A binder to the polyketide cyclase from Actinomycetes faced a problem of mixed chemistry. The site combined nonpolar side chains and the exposed backbone of several loops with acidic groups that are costly to strip of water. A helical, 65-residue minibinder had to cover this uneven surface while keeping its own fold. All structures and binding effects described here were calculated, and none was measured.

Target sequence: MAHTFTSAVVPATADAVWRAVRPFDGLGGWHPAIDTCVLKEGGPTTVGSLRQLRFADGLTVVTERLTALDDTARTFTYELVEHPFPVRRSVSTLRVTPVTDTGEAFVEWWADSVEEAADSAGAQALVRELYGSGLAALRQRFAPARDTLTG

Starting binder: DDDEEERYRRAMILLRLMLALLRSGVSPEDVRIIFRAFKNGNYDFVLPVFSSLDDDDDALKLFLQ

Backbone model:
């Protein structure tokens, strides 16, 4: 069993960030590594829904199932169904929590997985890089418009 | 069994290389173009782009082997 955890502070309210990440078929709209994200079953916030991801490499396809969503807690959990990774099971959670001091959003994204006997460190590094890339993109998406400096 | 493990290893290398390109500032659209050229055997187009990656990147080292 392996645990991979990432987090970031995003310069927007928890509600704004949650609205952006909560649609299960919306991942391709904000994650730069995801070329397409389409529902194969269910709806964008319906527990049991199945999404198919095609990565930006044009070669890798992953299917995932939404297993829990809680709008009050601003969290959702999903599991890998079909994938080319060296893991037998993987369950991932994304959570958005307000930073009450600043009004920003603390986003956590983690996975719990059972790896194949080979290269568990490589699978964990990949997940950390995938989630880190997504969190960096969320920070960029909500970054304040930069005033042009003339001096 | 050996074919399955090699398929996993190749998938991991390609995804790590994709992420390294994104981390280096290559746009997602350009990543798609690069991997399409790689799939078609167009290494002359791809190699100069990959030279912008960190030389110590394990994914790049494996790709070039």
């Amino acid at each position: 069993m392996a645990h991979t955890f990432t987090s970031a502070v995003v310069p927007a309210t928890a509600d704004a960030v949650w609205r952006a990440v909560r649609p299960f078929d919306g991942l391709g709209g904000w994650h730069p590594a995801i070329d397409t994200c389409v529902l194969k079953e269910g709806g964008p916030t319906t527990v049991g829904s199945l999404r198919q991801l095609r990565f930006a490499d044009g070669l890798t396809v992953v299917t995932e199932r939404l297993t829990a969503l809680d709008d009050t807690a601003r969290t959702f959990t999903y599991e890998l169904v079909e994938h080319p990774f060296p893991v037998r099971r993987s369950v991932s959670t994304l959570r958005v929590t307000p930073v009450t001091d600043t009004g920003e959003a603390f986003v956590e994204w983690w996975a719990d997985s059972v790896e194949e006997a080979a290269d568990s460190a490589g699978a964990q590094a990949l997940v950390r890089e995938l989630y880190g890339s997504g969190l960096a993109a969320l920070r960029q998406r909500f970054a304040p418009a930069r005033d042009t400096l003339t001096g | 069994d050996d074919d399955e493990e090699e398929r996993y290893r190749r998938a991991m290398i390609l995804l790590r290389l994709m992420l390294a390109l994104l981390r280096s500032g290559v746009s997602p659209e350009d990543v798609r173009i690069i991997f399409r050229a790689f799939k078609n055997g167009n290494y002359d187009f791809v190699l100069p782009v990959f030279s912008s990656l960190d030389d110590d990147d394990d994914a790049l080292k494996l790709f070039l082997q």

In the starting model, the binder's first helix lay across the target's Pro84–Phe85–Pro86 loop, the strand residues Phe55 and Thr60, and a helix bearing Ala123, Leu126, Glu129 and Leu130. Its second helix met the target loops around Pro32 and Ala56. At each step, a script introduced mutations into the incumbent, the best design up to that point.

## Step 1: Positions 12, 14 and 35

With Met12Lys+Leu14Pro+Phe35Tyr introduced, binding was predicted to weaken greatly, and the starting design was retained. Binder Met12 had rested on the target's Pro86, Ala123 and Leu126, Leu14 had grazed Asp57 and Leu59, and Phe35 had lain against Asp57. The variant could not be placed reliably on the target. Proline may have disrupted the first helix, and lysine may have brought charge into a nonpolar patch, but these effects could not be separated.

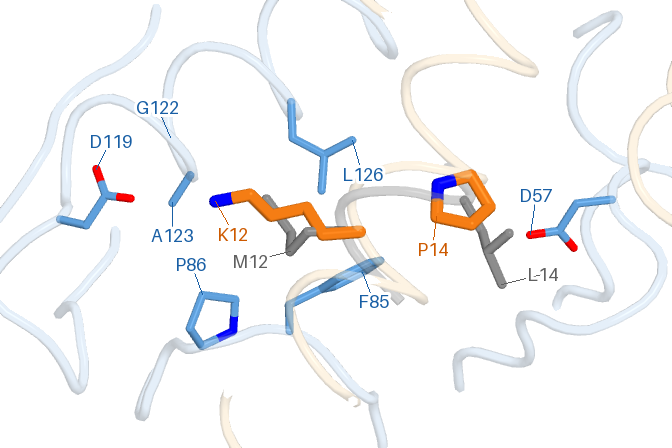
Met12Lys and Leu14Pro near target Asp57, Pro86, Ala123 and Leu126, with old side chains in gray, new ones in orange and target residues in blue. These views use one predicted model apiece and draw its polar contacts as dashes; the text counts only contacts that most of the models share.

## Step 2: Position 14

Leu14Arg was evaluated next and gave a tighter predicted binder, which became the incumbent. Where leucine had only brushed the target, arginine lay along Asp57 and Leu59, formed a salt bridge with Asp57 and hydrogen-bonded to Thr60. Its aliphatic stem and charged tip apparently suited this mixed surface, although binder Met12 lost contact with target Pro86.

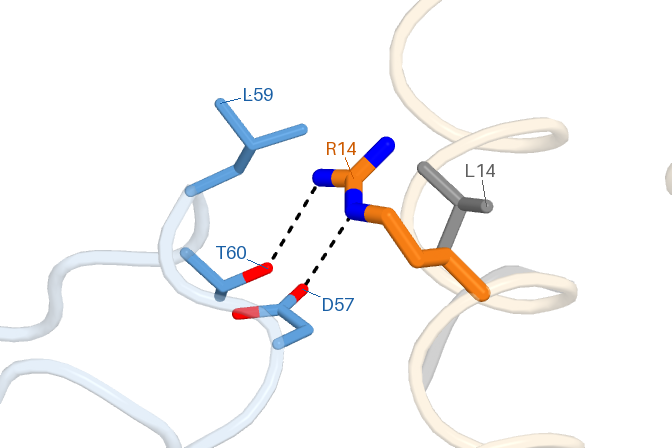
Leu14Arg with target Asp57, Leu59 and Thr60.

## Step 3: Position 16

In the Arg16Phe variant, modelled recognition of the target was essentially unchanged, and the incumbent stood. Arginine had scarcely reached the target's Leu126, whereas phenylalanine rested on both Ala125 and Leu126. The added nonpolar contact brought no clear advantage in this background.

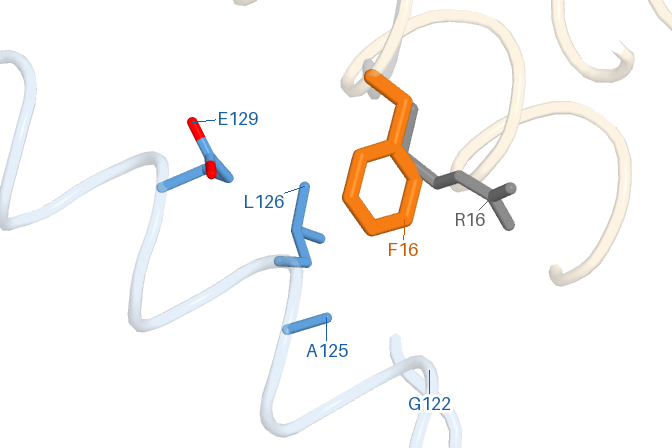
Arg16Phe beside target Ala125, Leu126 and Glu129.

## Step 4: Position 11

When Ala11Leu was introduced, predicted binding improved, and the mutation was carried forward. The incumbent's alanine made no persistent contact with the target, but leucine reached Thr60, Pro84 and Phe85. The larger side chain probably filled space beside the proline and phenylalanine rings, burying nonpolar surface that a methyl group could not cover.

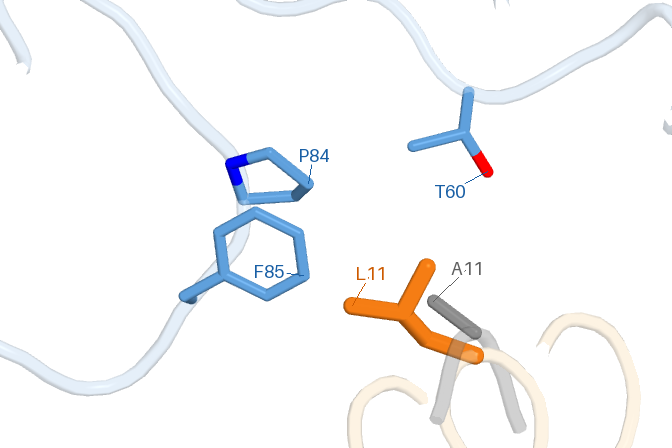
Ala11Leu with target Thr60, Pro84 and Phe85.

## Step 5: Position 61

Lys61Ser yielded a binder predicted to be about as tight as the incumbent, and it was not adopted. Neither side chain, on the binder's fourth helix, engaged the target consistently, which probably explained why the loss of charge mattered little.

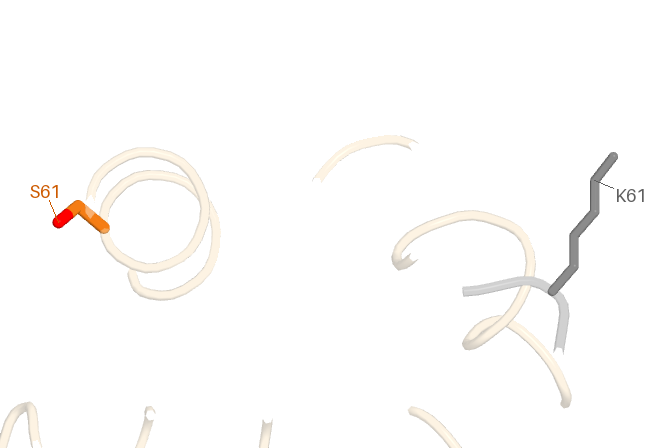
Lys61Ser, with the old binder laid onto the new pose and no target residue close enough to be drawn.

## Step 6: Position 31

In the Val31Phe variant, computed recognition was poorer, so valine was kept. The ring pressed on target Ala56, which valine had only skimmed. Binder Met12 and Arg16 gained contacts with target Phe85 and Glu129, respectively, but Leu11 left Thr60, Leu22 left Pro32, and Arg23 lost its salt bridge to Glu129. Extra bulk on the second helix seemed to have shifted the way the first helix sat.

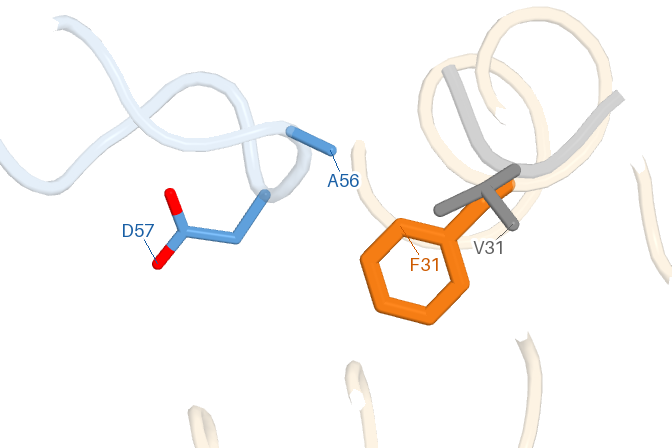
Val31Phe near target Ala56 and Asp57.

## Step 7: Positions 22, 23 and 32

Introducing Leu22Tyr+Arg23His+Arg32Met was predicted to weaken binding markedly, and the set was discarded. Binder Tyr22 preserved leucine's contacts with target Pro32 and Ala33 and added a hydrogen bond to the Pro32 backbone. His23 exchanged the salt bridge with target Glu129 for a hydrogen bond to Ser133. Met32 still touched target Asp35 and Ala56 but could not pair with the carboxylate. The new hydrogen bonds may have been poor compensation for the lost ion pairs, though no mutation was tested alone.

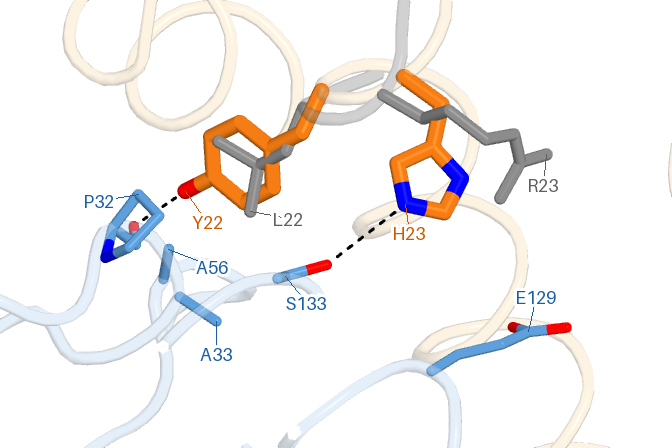
Leu22Tyr and Arg23His with target Pro32, Ala33, Glu129 and Ser133.

## Step 8: Positions 12 and 35

The pair Met12Ile+Phe35Ala produced a tighter predicted binder and replaced the incumbent. Methionine had by then touched only Leu126 of the target, while isoleucine also met Gly122 and Ala123. Binder Ala35 remained against target Asp57 despite losing the ring, and Arg32 reached Gly58. Meanwhile, binder Leu11, Arg14 and Leu22 lost packing against target Thr60, Asp57 and Pro32, respectively. A branched side chain may have fitted the small residues of the target helix better, or removing a ring beside a carboxylate may have helped, but the contributions remained unresolved.

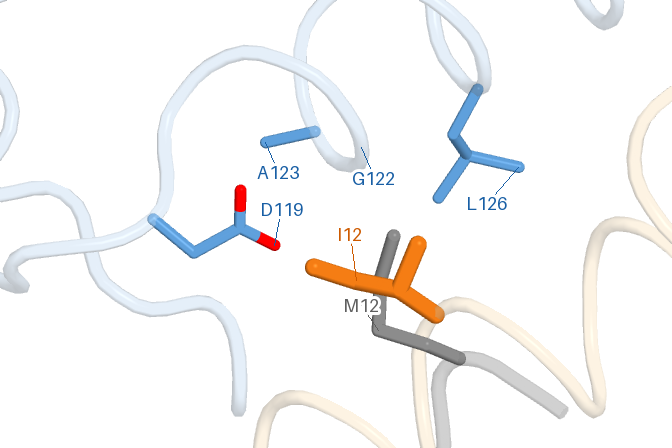
Met12Ile with target Gly122, Ala123 and Leu126.

## Step 9: Positions 2, 16 and 36

In the Asp2Ser+Arg16Phe+Arg36Gln variant, predicted recognition was better, and all three mutations were kept. Binder Phe16 gave up the salt bridge that arginine now made with target Glu129, but spread across Ala125, Leu126 and Glu129. Position 2 stayed clear of the target, and position 36 stayed marginal, near Leu59. Binder Arg23 paired with Glu129, Leu22 reached Ala56 and Asp58 reached Ala125, while Leu15 left Phe55. Because Arg16Phe alone had been neutral in step 3, the gain may have depended on its companions or on the changed background.

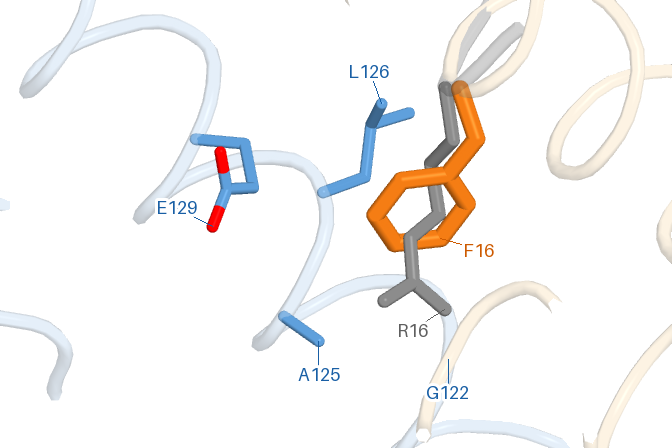
Arg16Phe with target Gly122, Ala125, Leu126 and Glu129.

## Step 10: Position 32

With Arg32Gln, binding was expected to stay about the same, and arginine was retained. Glutamine kept the contact with target Gly58, added one with Asp57 and hydrogen-bonded to Asp35, while binder Leu15 returned to Phe55. A positive charge thus appeared dispensable here.

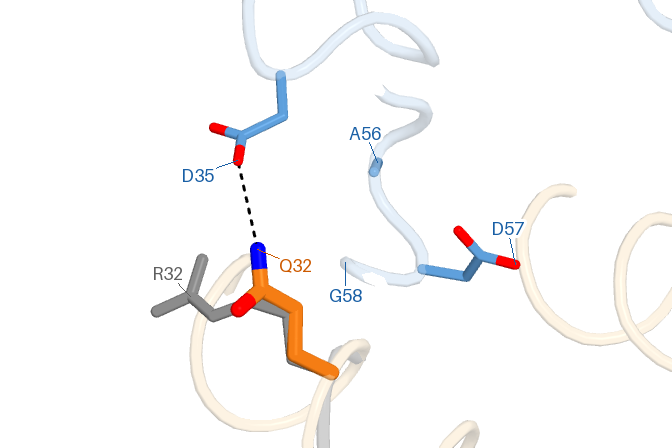
Arg32Gln among target Asp35, Ala56, Asp57 and Gly58.

## Step 11: Position 1

Asp1Met gave a binder of much the same predicted strength as the incumbent and was set aside. The binder's amino-terminal residue had no lasting contact with the target, whether acidic or nonpolar.

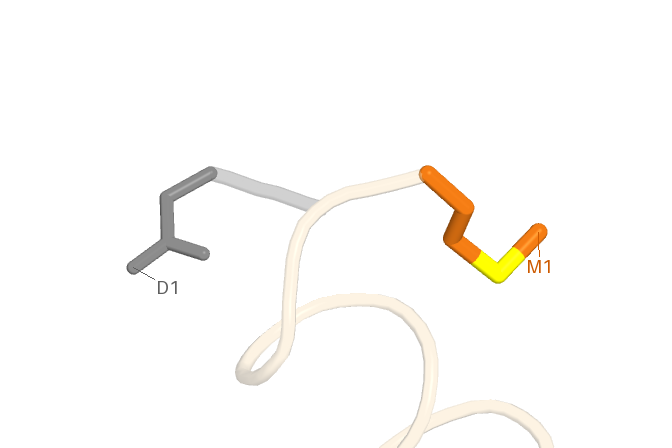
Asp1Met, with the old binder superimposed on the new pose and no target residue within drawing distance.

## Step 12: Position 6

In the Glu6Arg variant, modelled recognition was intact but no better, so glutamate remained. Neither residue, early in the binder's first helix, held a contact with the target, and even a charge reversal made little difference.

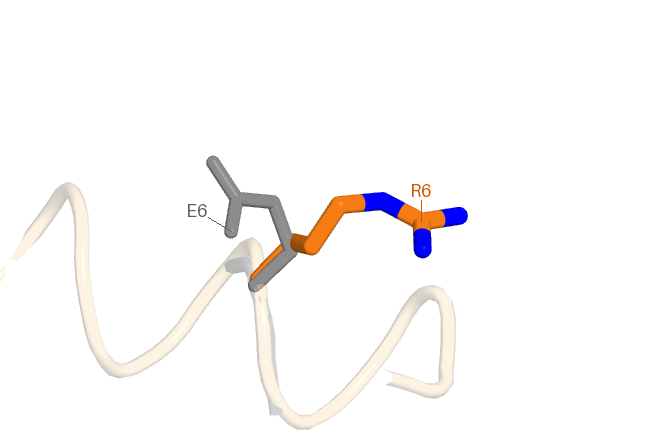
Glu6Arg, with no target residue near enough to be shown.

## Step 13: Positions 9 and 28

Introducing Arg9Phe+Pro28Val left predicted binding roughly level, and the incumbent stayed. Binder position 9 remained out of contact, and Val28 merely grazed target Ala56, where proline had made no stable contact. Binder Arg32 gained a salt bridge to target Asp35 and Phe63 met Gly122, but Ile12 left Leu126 and Asp58 left Ala125. These changes may have offset one another.

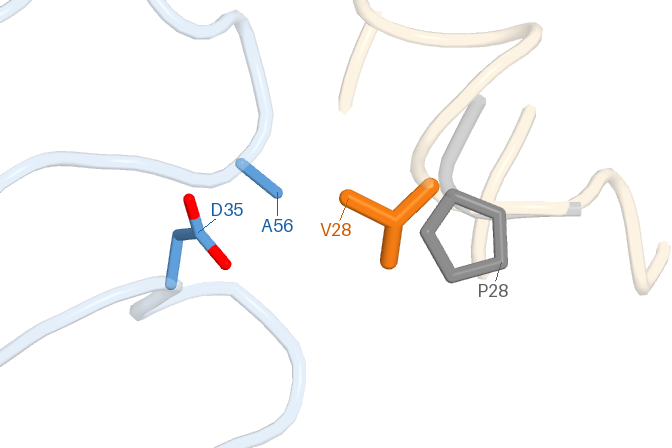
Pro28Val near target Asp35 and Ala56.

## Step 14: Position 23

Arg23Lys was predicted to bind about as tightly as the incumbent and was not carried forward. Lysine preserved the salt bridge to target Glu129, suggesting that either long, positively charged side chain could serve.

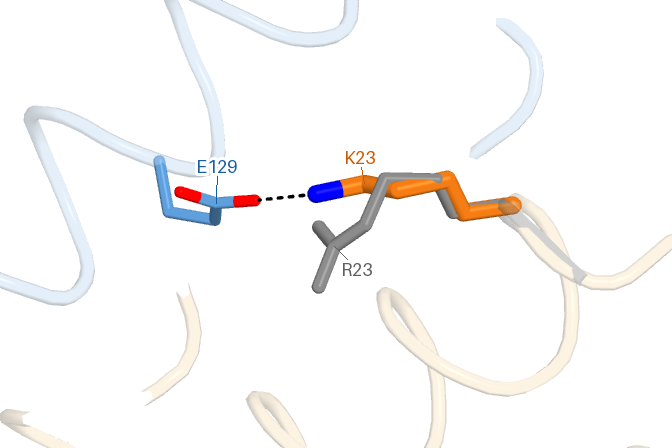
Arg23Lys with target Glu129.

## Step 15: Position 56

In the Asp56Glu variant, computed recognition was about the same, and aspartate was kept. This binder loop residue had sat near the like charge of target Glu129, whereas glutamate stayed clear. However, binder Asp54 now approached that carboxylate and made a backbone hydrogen bond with Glu129, which Leu53 also touched. Binder Phe16 lost Glu129 and Leu22 lost Ala56. The repulsion seemed to have been relocated rather than relieved.

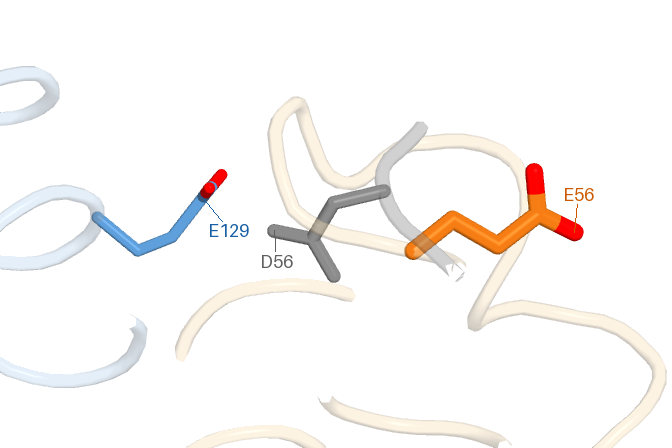
Asp56Glu and target Glu129.

## Step 16: Position 32

When Arg32Lys was introduced, predicted binding hardly moved, and the incumbent was retained. Lysine kept the contact with target Gly58 and formed a salt bridge to Asp35, while binder Leu15 regained Phe55. As with glutamine, reaching Asp35 gave no evident benefit, perhaps because polar interactions at an interface edge compete with water.

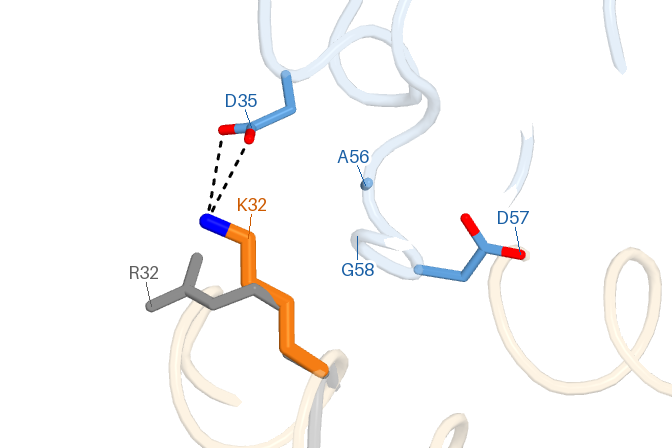
Arg32Lys with target Asp35, Ala56, Asp57 and Gly58.

## Step 17: Positions 16 and 58

Phe16His+Asp58Gln gave a binder comparable to the incumbent in predicted strength and was not adopted. Binder His16 still rested on target Ala125 and Leu126, and it hydrogen-bonded to Glu129 and to the backbone of Gly122 and Leu126. Gln58 touched Ala125 as aspartate had, while binder Ile12 lost Leu126. The polar gains may have been balanced by desolvation and lost packing.

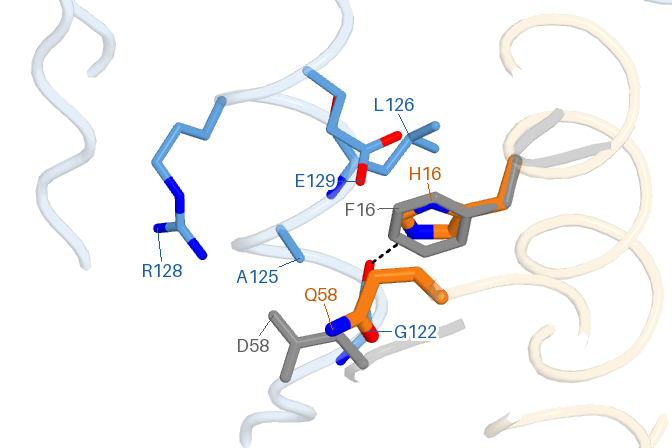
Phe16His and Asp58Gln near target Gly122, Ala125, Leu126 and Glu129.

## The resulting design and the demands of the site

The best design was that of step 9, carrying Asp2Ser+Ala11Leu+Met12Ile+Leu14Arg+Arg16Phe+Phe35Ala+Arg36Gln. It was predicted to bind far better than the starting design, with a confidently modelled interface.

Final binder: DSDEEERYRRLIIRLFLMLALLRSGVSPEDVRIIAQAFKNGNYDFVLPVFSSLDDDDDALKLFLQ

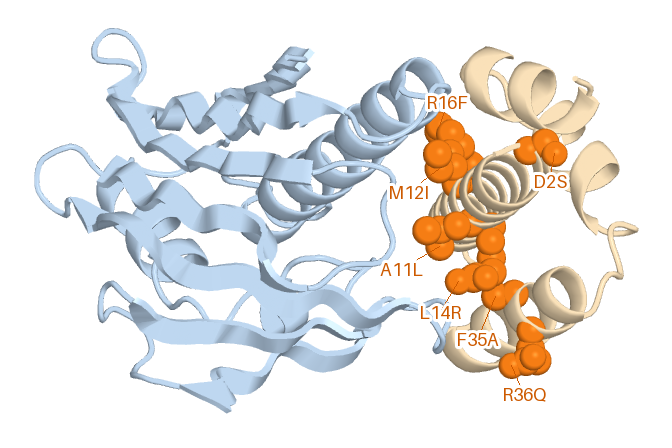
The whole final complex, with the target in pale blue, the binder in pale orange and side chains that differ from the start as orange spheres.

The predictions favored a largely nonpolar face on the binder's first helix. Tyr8 and Leu11 covered the target's Pro84–Pro86 loop, Ile12 and Phe16 followed its Gly122–Glu129 helix, and Leu15 bridged Thr60, Phe85 and Leu126. Binder Met18, Leu19 and Leu22 extended this face over target Phe55, Leu130 and Ala33, respectively, although Tyr8, Leu15, Met18 and Leu19 were never varied. The clearest individual gains came from leucine at position 11 and from arginine at position 14, which paired with target Asp57 and hydrogen-bonded to Thr60.

The models also supported arginine or lysine at binder position 23, opposite target Glu129. Position 16 accommodated phenylalanine or histidine, position 32 accepted arginine, lysine or glutamine, and alanine sufficed at 35. Changes away from the interface offered little on their own. The predictions argued against a bulky ring at position 31 and, less conclusively because these mutations came in groups, against proline within the first helix, charge at position 12, and removal of both positive charges at 23 and 32.